Nanobody replacements at a predicted interface with NtdC

The target is NtdC, a putative oxidoreductase of the NTD biosynthesis operon from Gammaproteobacteria, and the binder is a 119-residue nanobody. Every structure and binding verdict here comes from computation rather than experiment.

Target sequence, possibly just one domain: MIIGIVGCGGIARAHVNALCLNPLVTGLALYDVSPDNALQLSEISSLPVTNCQDLEQLAGVSSLFLDRGPFSGRH

Starting nanobody: QVKLQESGGGLVQPGGSLRLSCASSVPVSSFYRNGWYRQAPGKQRELVAGIYRDGSTRYADSVKGRFTISRDDAKNTVFLQMNSLTTEDTAVYYCNARVRRGNVYYNYWGQGTQVTVSS

Predicted complex (target, then binder):
Amino acid sequence: MIIGIVGCGGIARAHVNALCLNPLVTGLALYDVSPDNALQLSEISSLPVTNCQDLEQLAGVSSLFLDRGPFSGRH
Amino acid sequence: QVKLQESGGGLVQPGGSLRLSCASSVPVSSFYRNGWYRQAPGKQRELVAGIYRDGSTRYADSVKGRFTISRDDAKNTVFLQMNSLTTEDTAVYYCNARVRRGNVYYNYWGQGTQVTVSS
Repeated sequence: MIIGIVGCGGIARAHVNALCLNPLVTGLALYDVSPDNALQLSEISSLPVTNCQDLEQLAGVSSLFLDRGPFSGRH
Repeated sequence: QVKLQESGGGLVQPGGSLRLSCASSVPVSSFYRNGWYRQAPGKQRELVAGIYRDGSTRYADSVKGRFTISRDDAKNTVFLQMNSLTTEDTAVYYCNARVRRGNVYYNYWGQGTQVTVSS
């Protein structure tokens, strides 16, 4: 399954490391309001990564997603 | 287990209308949000319309004023009324249900229904 991560700064690196060890996870989808955060996080992944332009793109490609960042909008 | 089944797709001429239905194996009133997405060949899946538990809605700019999402709790069904169709609306349409558990959001998808707008 593909797991989405919303909010790619801070401790998201630990989440990516753990997800890359999970045999059920086949890919990641990343989104952050600051695109550089998502890009930097994608570089540590051993799984295929989709760097998403917005939340709805991420939701469209992932089985579930984690909301880890400050967010003013509805999901 | 949430199961979703779309129906109502087909071939329609430009300017025509279709109504899509999405039947749910669990009460639609229990979802955080229901949505319709579409995917044309070679393109990414995109949100078309969403409806939240409180009845508020959102639409992609390309469909505003032409498409209407609605929910019928008694029929346990979500609908997409599509009017004034153009060839650019040709896609597979997917029903989506979103369930929130804390900071995790689960997405459930139907198998999709083909909509083809062609003369």

Numbering runs sequentially along each chain, with no antibody scheme. In the starting model, the binder's CDR3 (N103, Y105, N107) pairs backbone to backbone with target D67, F65 and S63, along a strand and the adjoining loop. Binder R33, R58 and R98 form salt bridges with E56 on a target helix, while binder Y32, Y52, D54 and S56 gather around the target's tail, R74 and H75. Replacements are always in the binder, and each variant is compared with the parent sequence, meaning the best design so far.

1. F31L+R53S changes a CDR1 and a CDR2 residue, neither in steady contact with the target. For this variant, the predicted strength of binding stays about the same. The new side chains also stay clear of the target, which probably explains it, and the parent sequence is kept.

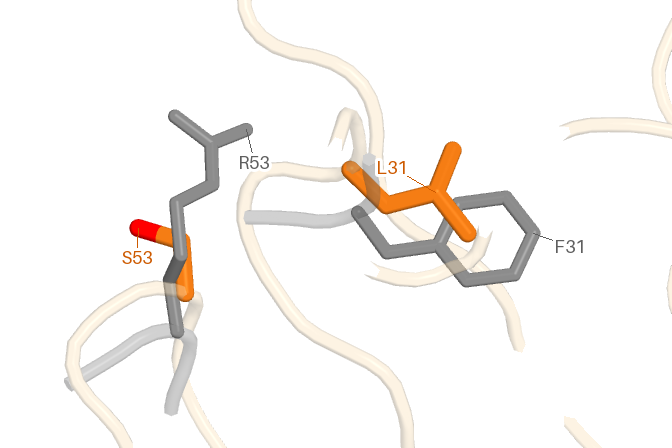
F31L+R53S, with no target residue near enough to draw; close-ups show old side chains in gray, new ones in orange and target residues in blue. Dashes in these pictures mark polar contacts in a single prediction; the text follows the consensus of the predictions, so the two can differ.

2. Y52N+R58G replaces a CDR2 ring lying against target R74 and H75 and an arginine paired with target E56. Carrying these, the binder is predicted to attach less firmly, so both are dropped. No reliable placement emerges, but asparagine offers less surface than tyrosine and glycine cannot form a salt bridge, so either could be responsible.

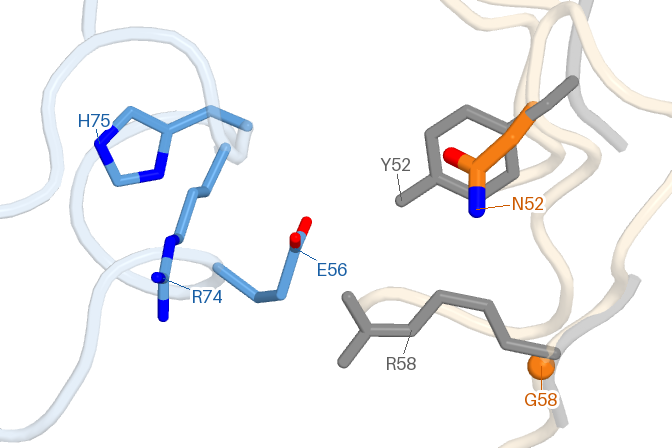
Y52N+R58G with target E56, R74 and H75.

3. R33G+R58F replaces two arginines that salt-bridge to target E56. Computed for this pair: much weaker binding, with no dependable pose. I suspect the loss of positive charge around the glutamate, which neither glycine nor phenylalanine supplies. The parent sequence stays.

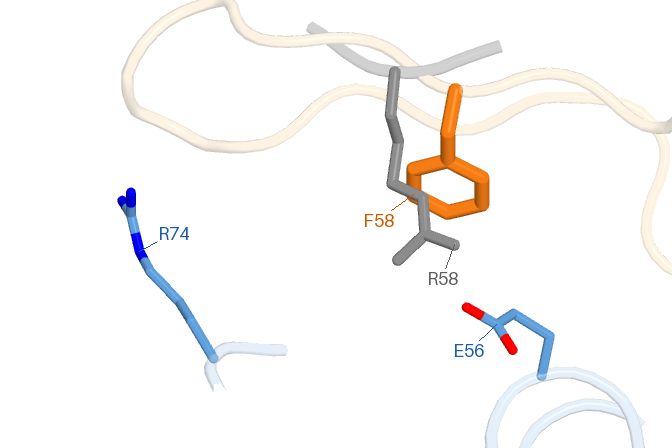
R58F with target E56 and R74.

4. Y52H+R98G+V104A alters the ring against target R74 and H75, the arginine linking target E56, F65 and the H75 backbone, and a valine touching target L64 and L66. Think of this as a large predicted downgrade to binding, and it is discarded. The placement becomes uncertain. All three side chains shrink, and R98 may matter most because it ties helix, strand and tail together.

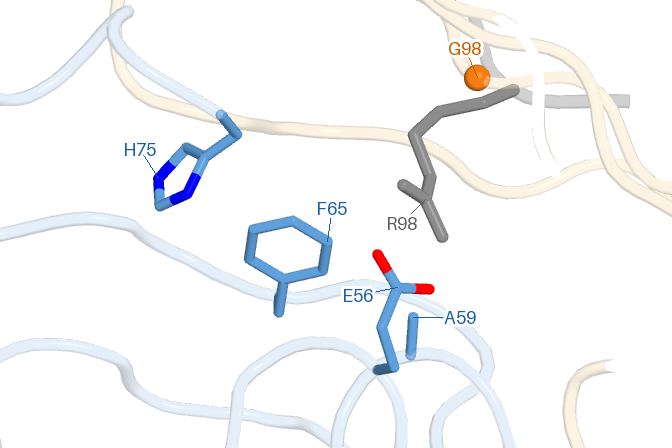
R98G with target E56, A59, F65 and H75.

5. S56I+V104D changes a serine hydrogen-bonded to target R74 and the valine against target L64 and L66. The way I see it, this is a large predicted gain for binding, and it becomes the parent sequence. D104 keeps the L66 contact and adds a salt bridge to target R68, while I56 only grazes R74. Binder N107 gains a hydrogen bond to the target's S62 backbone, and R98 loses its E56 bridge. The new charge pair is the likeliest cause, though the replacements are not tested separately.

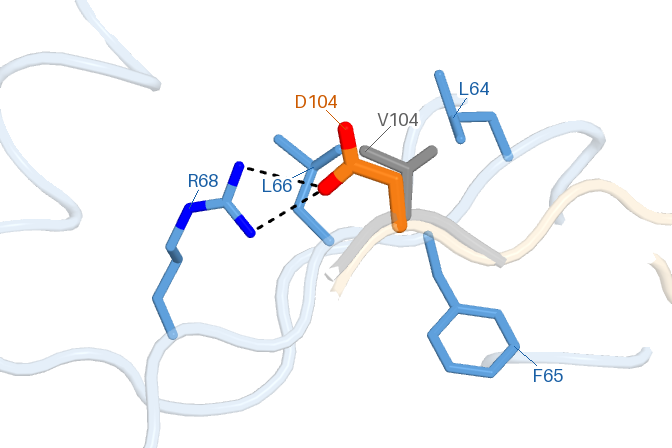
V104D with target L64, F65, L66 and R68.

6. D104A+Y105P replaces that aspartate and the tyrosine that pairs with the backbone of target F65 and rests on F65 and H75. For this variant, the predicted strength of binding shrinks sharply, and the parent sequence stays. There is no trustworthy pose. Alanine cannot salt-bridge to R68, and proline lacks the backbone NH used in strand pairing, so both are plausible causes.

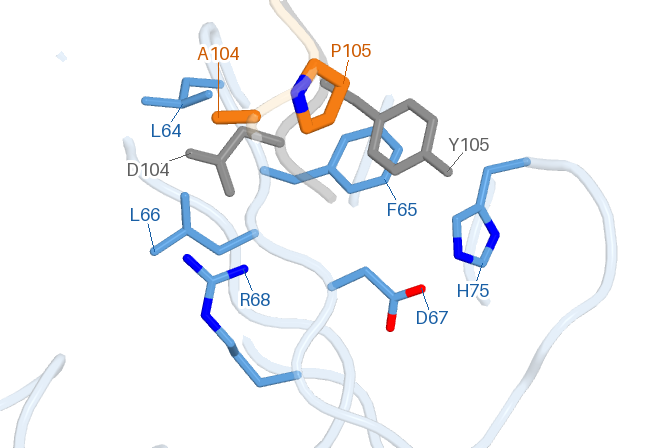
Y105P+D104A laid onto the earlier design's pose, with target L64, F65, L66, D67, R68 and H75.

7. Y52D+N103S changes the ring against target R74 and H75 and an asparagine whose backbone pairs with target D67. Carrying these, the binder is expected to attach far less firmly, so neither is kept. The model cannot settle on a pose. Serine could in principle keep the backbone bond, so I lean toward the lost ring, which an acid near R74 may not make up for.

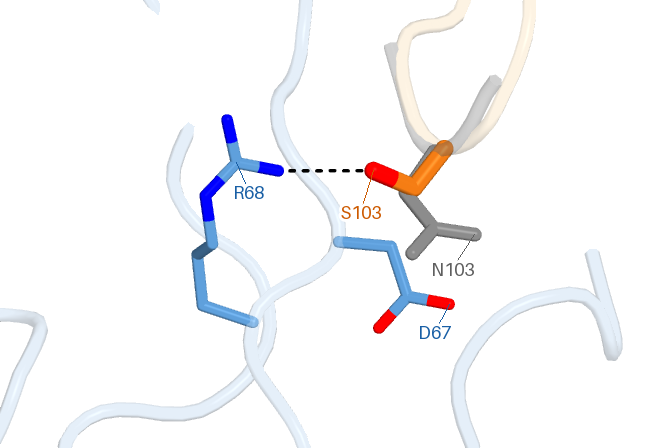
N103S with target D67 and R68.

8. D54L+Y106V replaces the salt-bridge partner of target R74 and the tyrosine covering target L64. Computed for this pair: much weaker binding, leaving the parent sequence in place. With no reliable pose, I can only infer that losing the charge, the broad ring or both is costly.

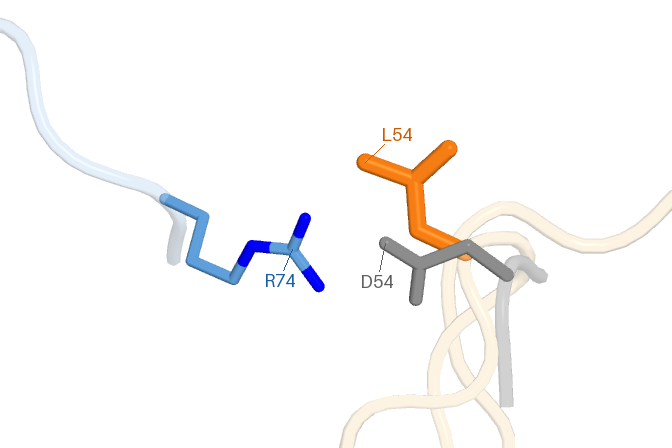
D54L laid onto the earlier design's pose, with target R74.

9. N103D+Y105W changes the residues paired with the backbone of target D67 and F65, the tyrosine also touching H75. Think of this as a large predicted downgrade, which is not carried forward. Both pairings survive, D103's backbone bonds to target R68, and binder R98 regains E56. However, binder Y52 loses H75 and N107 loses S62. Placing an acid beside target D67 may cause repulsion, or the larger tryptophan may disturb the tail.

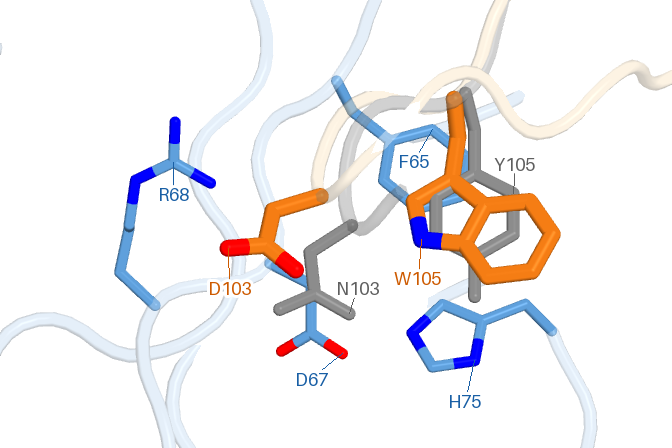
Y105W+N103D with target F65, D67, R68 and H75.

10. N103R+N107V replaces the asparagine paired with target D67 and another that pairs with target S63 and hydrogen-bonds to the A59 and S62 backbones. The way I see it, this is a predicted gain, and it becomes the parent sequence. Both keep their backbone pairing. R103 adds a salt bridge to D67, hydrogen-bonds to the D67 and G69 backbones and touches target S72, while V107 nestles against target S63 and F65. Binder R98 recovers E56, R100 bonds to S72, and W109 bonds to the S62 backbone. Complementary charge and a strand-friendly hydrophobic valine may both help.

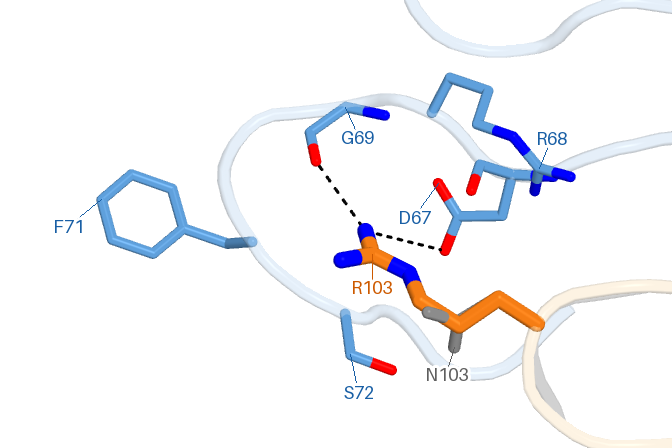
N103R with target D67, R68, G69, F71 and S72.

11. F31L+R53S+G102D revisits the first pair and adds a CDR3 glycine replacement, all at positions without steady target contact. For this variant, the predicted strength of binding grows, and all three join the parent sequence. The new residues make no steady contact either, so the interface does not explain it. The earlier neutral result hints at G102D, perhaps through loop shape, but that comparison used a different parent.

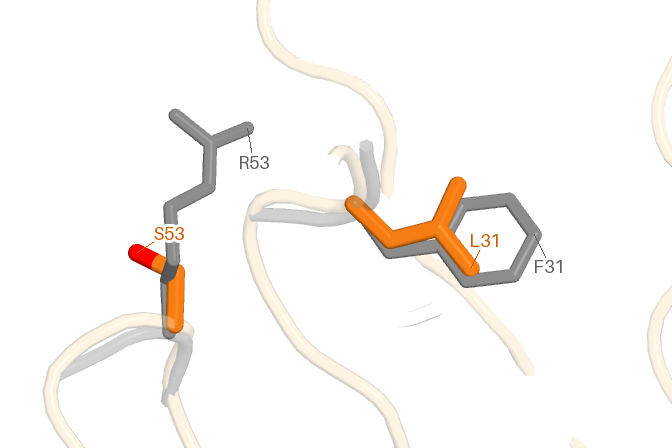
F31L+R53S, with no target residue close enough to appear.

12. I56S+Y105R+Y106F changes the isoleucine grazing target R74, the tyrosine on target F65 and H75, and the tyrosine on target L64. Carrying these, the binder is predicted to attach far less firmly, and the set is dropped. No convincing pose forms. S56 works in the starting model and F106 keeps a ring, so a flexible, charged arginine at the aromatic 105 site is my main suspect.

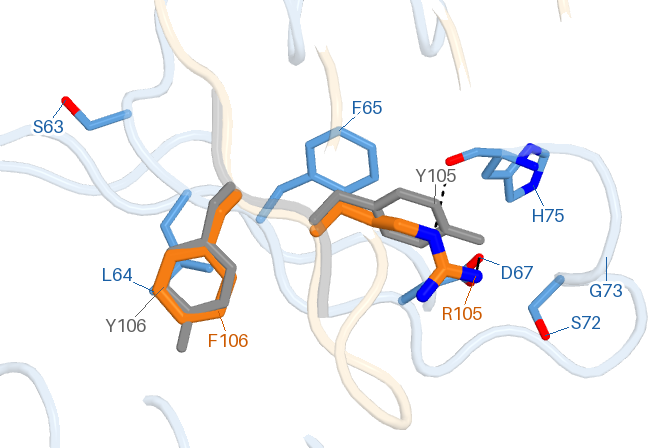
Y105R+Y106F with target S63, L64, F65, D67, S72, G73 and H75.

13. R33G+Y105F replaces an arginine bridging to target E56 and the tyrosine on target F65 and H75. Computed for this pair: much weaker binding, so the parent sequence stays. G33 loses steady contact, and F105 keeps F65 but touches target D67 instead of H75. Binder Y32 rearranges around the tail, and Q44 loses its bond to target Q57. Either the missing charge or the missing hydroxyl could be behind this.

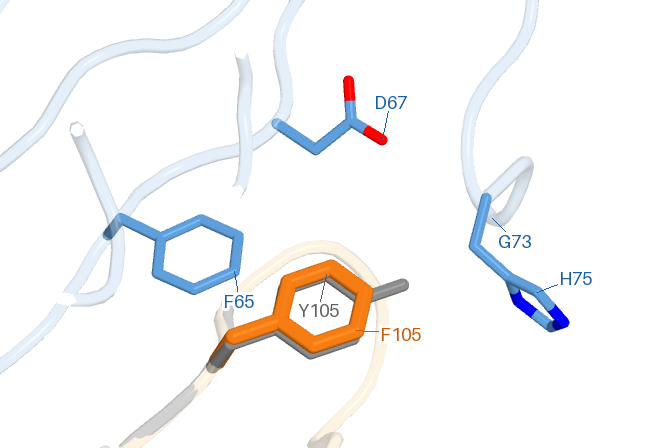
Y105F with target F65, D67, G73 and H75.

14. R98G+Y105F+Y106R alters the arginine spanning target E56, F65 and H75, plus the tyrosines over target F65, H75 and L64. Think of this as another large predicted downgrade, and it is set aside. The pose is too uncertain to read, but removing the spanning side chain and putting a charge beside a leucine both look unfavorable.

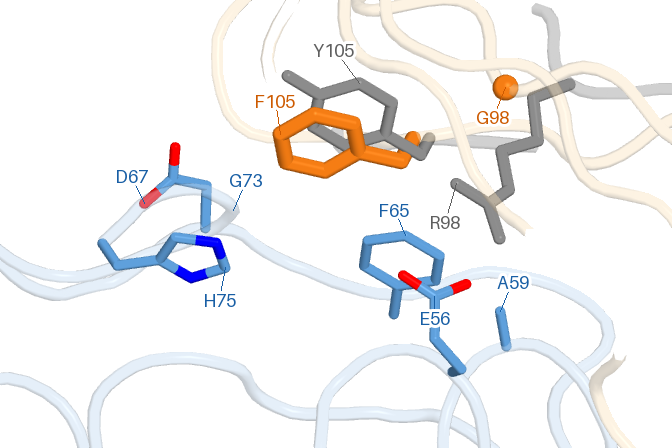
Y105F+R98G with target E56, A59, F65, D67, G73 and H75.

15. R98S+R103K replaces that same spanning arginine and the one gripping target D67 and G69. The way I see it, this is a large predicted loss, and neither is kept. S98 touches only F65, and binder Y32 also loses H75. K103 keeps the backbone pairing and gains a backbone bond to target R68, but forms no D67 salt bridge. Arginine's reach and branched hydrogen-bonding head may matter at both sites.

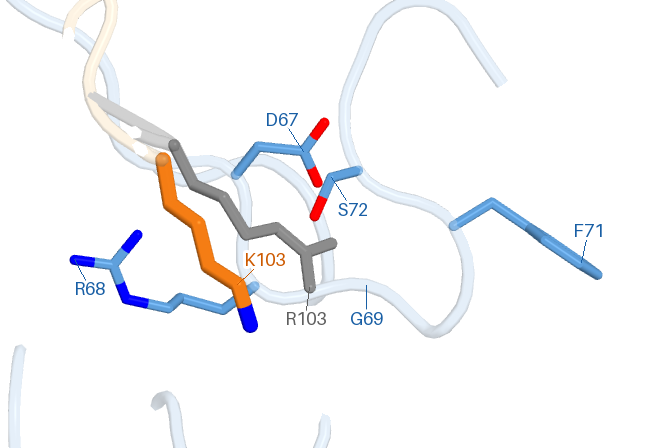
R103K with target D67, R68, G69, F71 and S72.

16. R98I+Y105Q changes two residues that both contact target F65 and H75, with R98 also bridging to E56. For this variant, the predicted strength of binding falls steeply, and the parent sequence stands. No clear placement results. Isoleucine cannot make arginine's polar contacts and glutamine has no ring, so both probably suit this patch poorly.

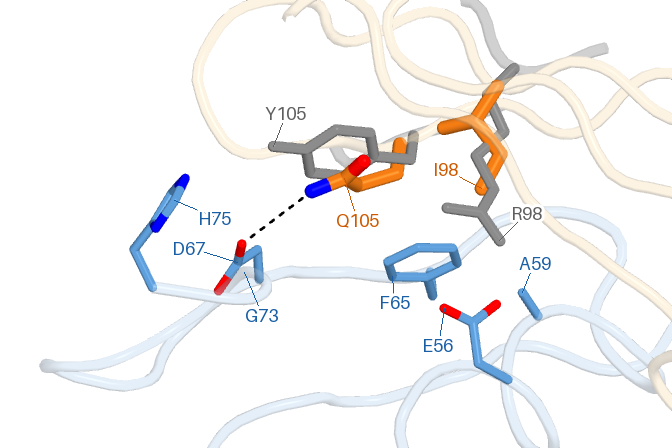
Y105Q+R98I with target E56, A59, F65, D67, G73 and H75.

17. R33A+D104Y+Y105F replaces salt-bridge partners of target E56 and R68, along with the tyrosine on target F65 and H75. Carrying these, the binder is expected to attach far less firmly, so they are dropped. A33 has no steady contact, Y104 covers target L64 and L66 without the R68 bridge, and F105 again trades H75 for D67. Binder R98 also loses H75. The extra hydrophobic contact apparently cannot offset these losses.

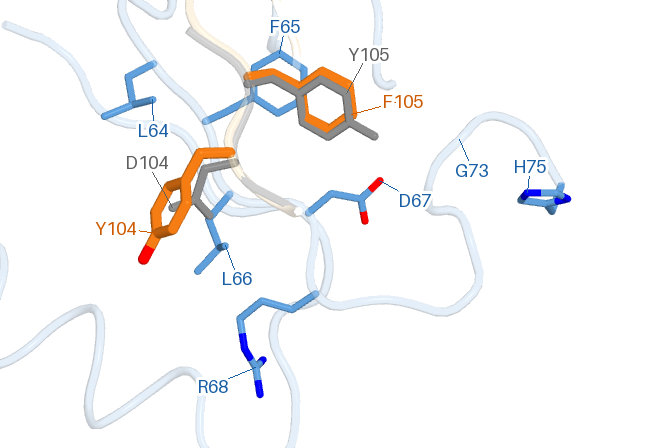
Y105F+D104Y with target L64, F65, L66, D67, R68, G73 and H75.

The best design is variant 11, carrying F31L+R53S+S56I+G102D+N103R+V104D+N107V. It has a confidently modelled interface and is predicted to bind far better than the start.

Final nanobody: QVKLQESGGGLVQPGGSLRLSCASSVPVSSLYRNGWYRQAPGKQRELVAGIYSDGITRYADSVKGRFTISRDDAKNTVFLQMNSLTTEDTAVYYCNARVRRDRDYYVYWGQGTQVTVSS

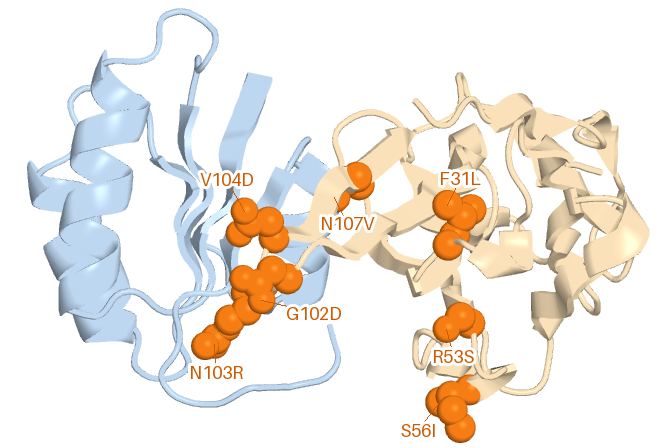
The final complex, with the target pale blue, the binder pale orange and side chains that differ from the start as orange spheres.

So what does this target want? The predictions favor a CDR3 that pairs with the backbone of target S63, F65 and D67 and matches the nearby side chains: arginine at 103 for D67, aspartate at 104 for R68, tyrosines at 105 and 106 over F65 and L64, and valine at 107. They also favor binder R33 and R98 around target E56, and binder Y32, Y52 and D54 around the R74 and H75 tail. Framework Y37, Q44, L47 and W109 support the helix side.

They disfavor removing those salt bridges, shrinking Y52 or R98, putting an acid opposite target D67, and replacing Y105, even with another aromatic. Since every variant combines replacements, these preferences are inferences from groups of changes.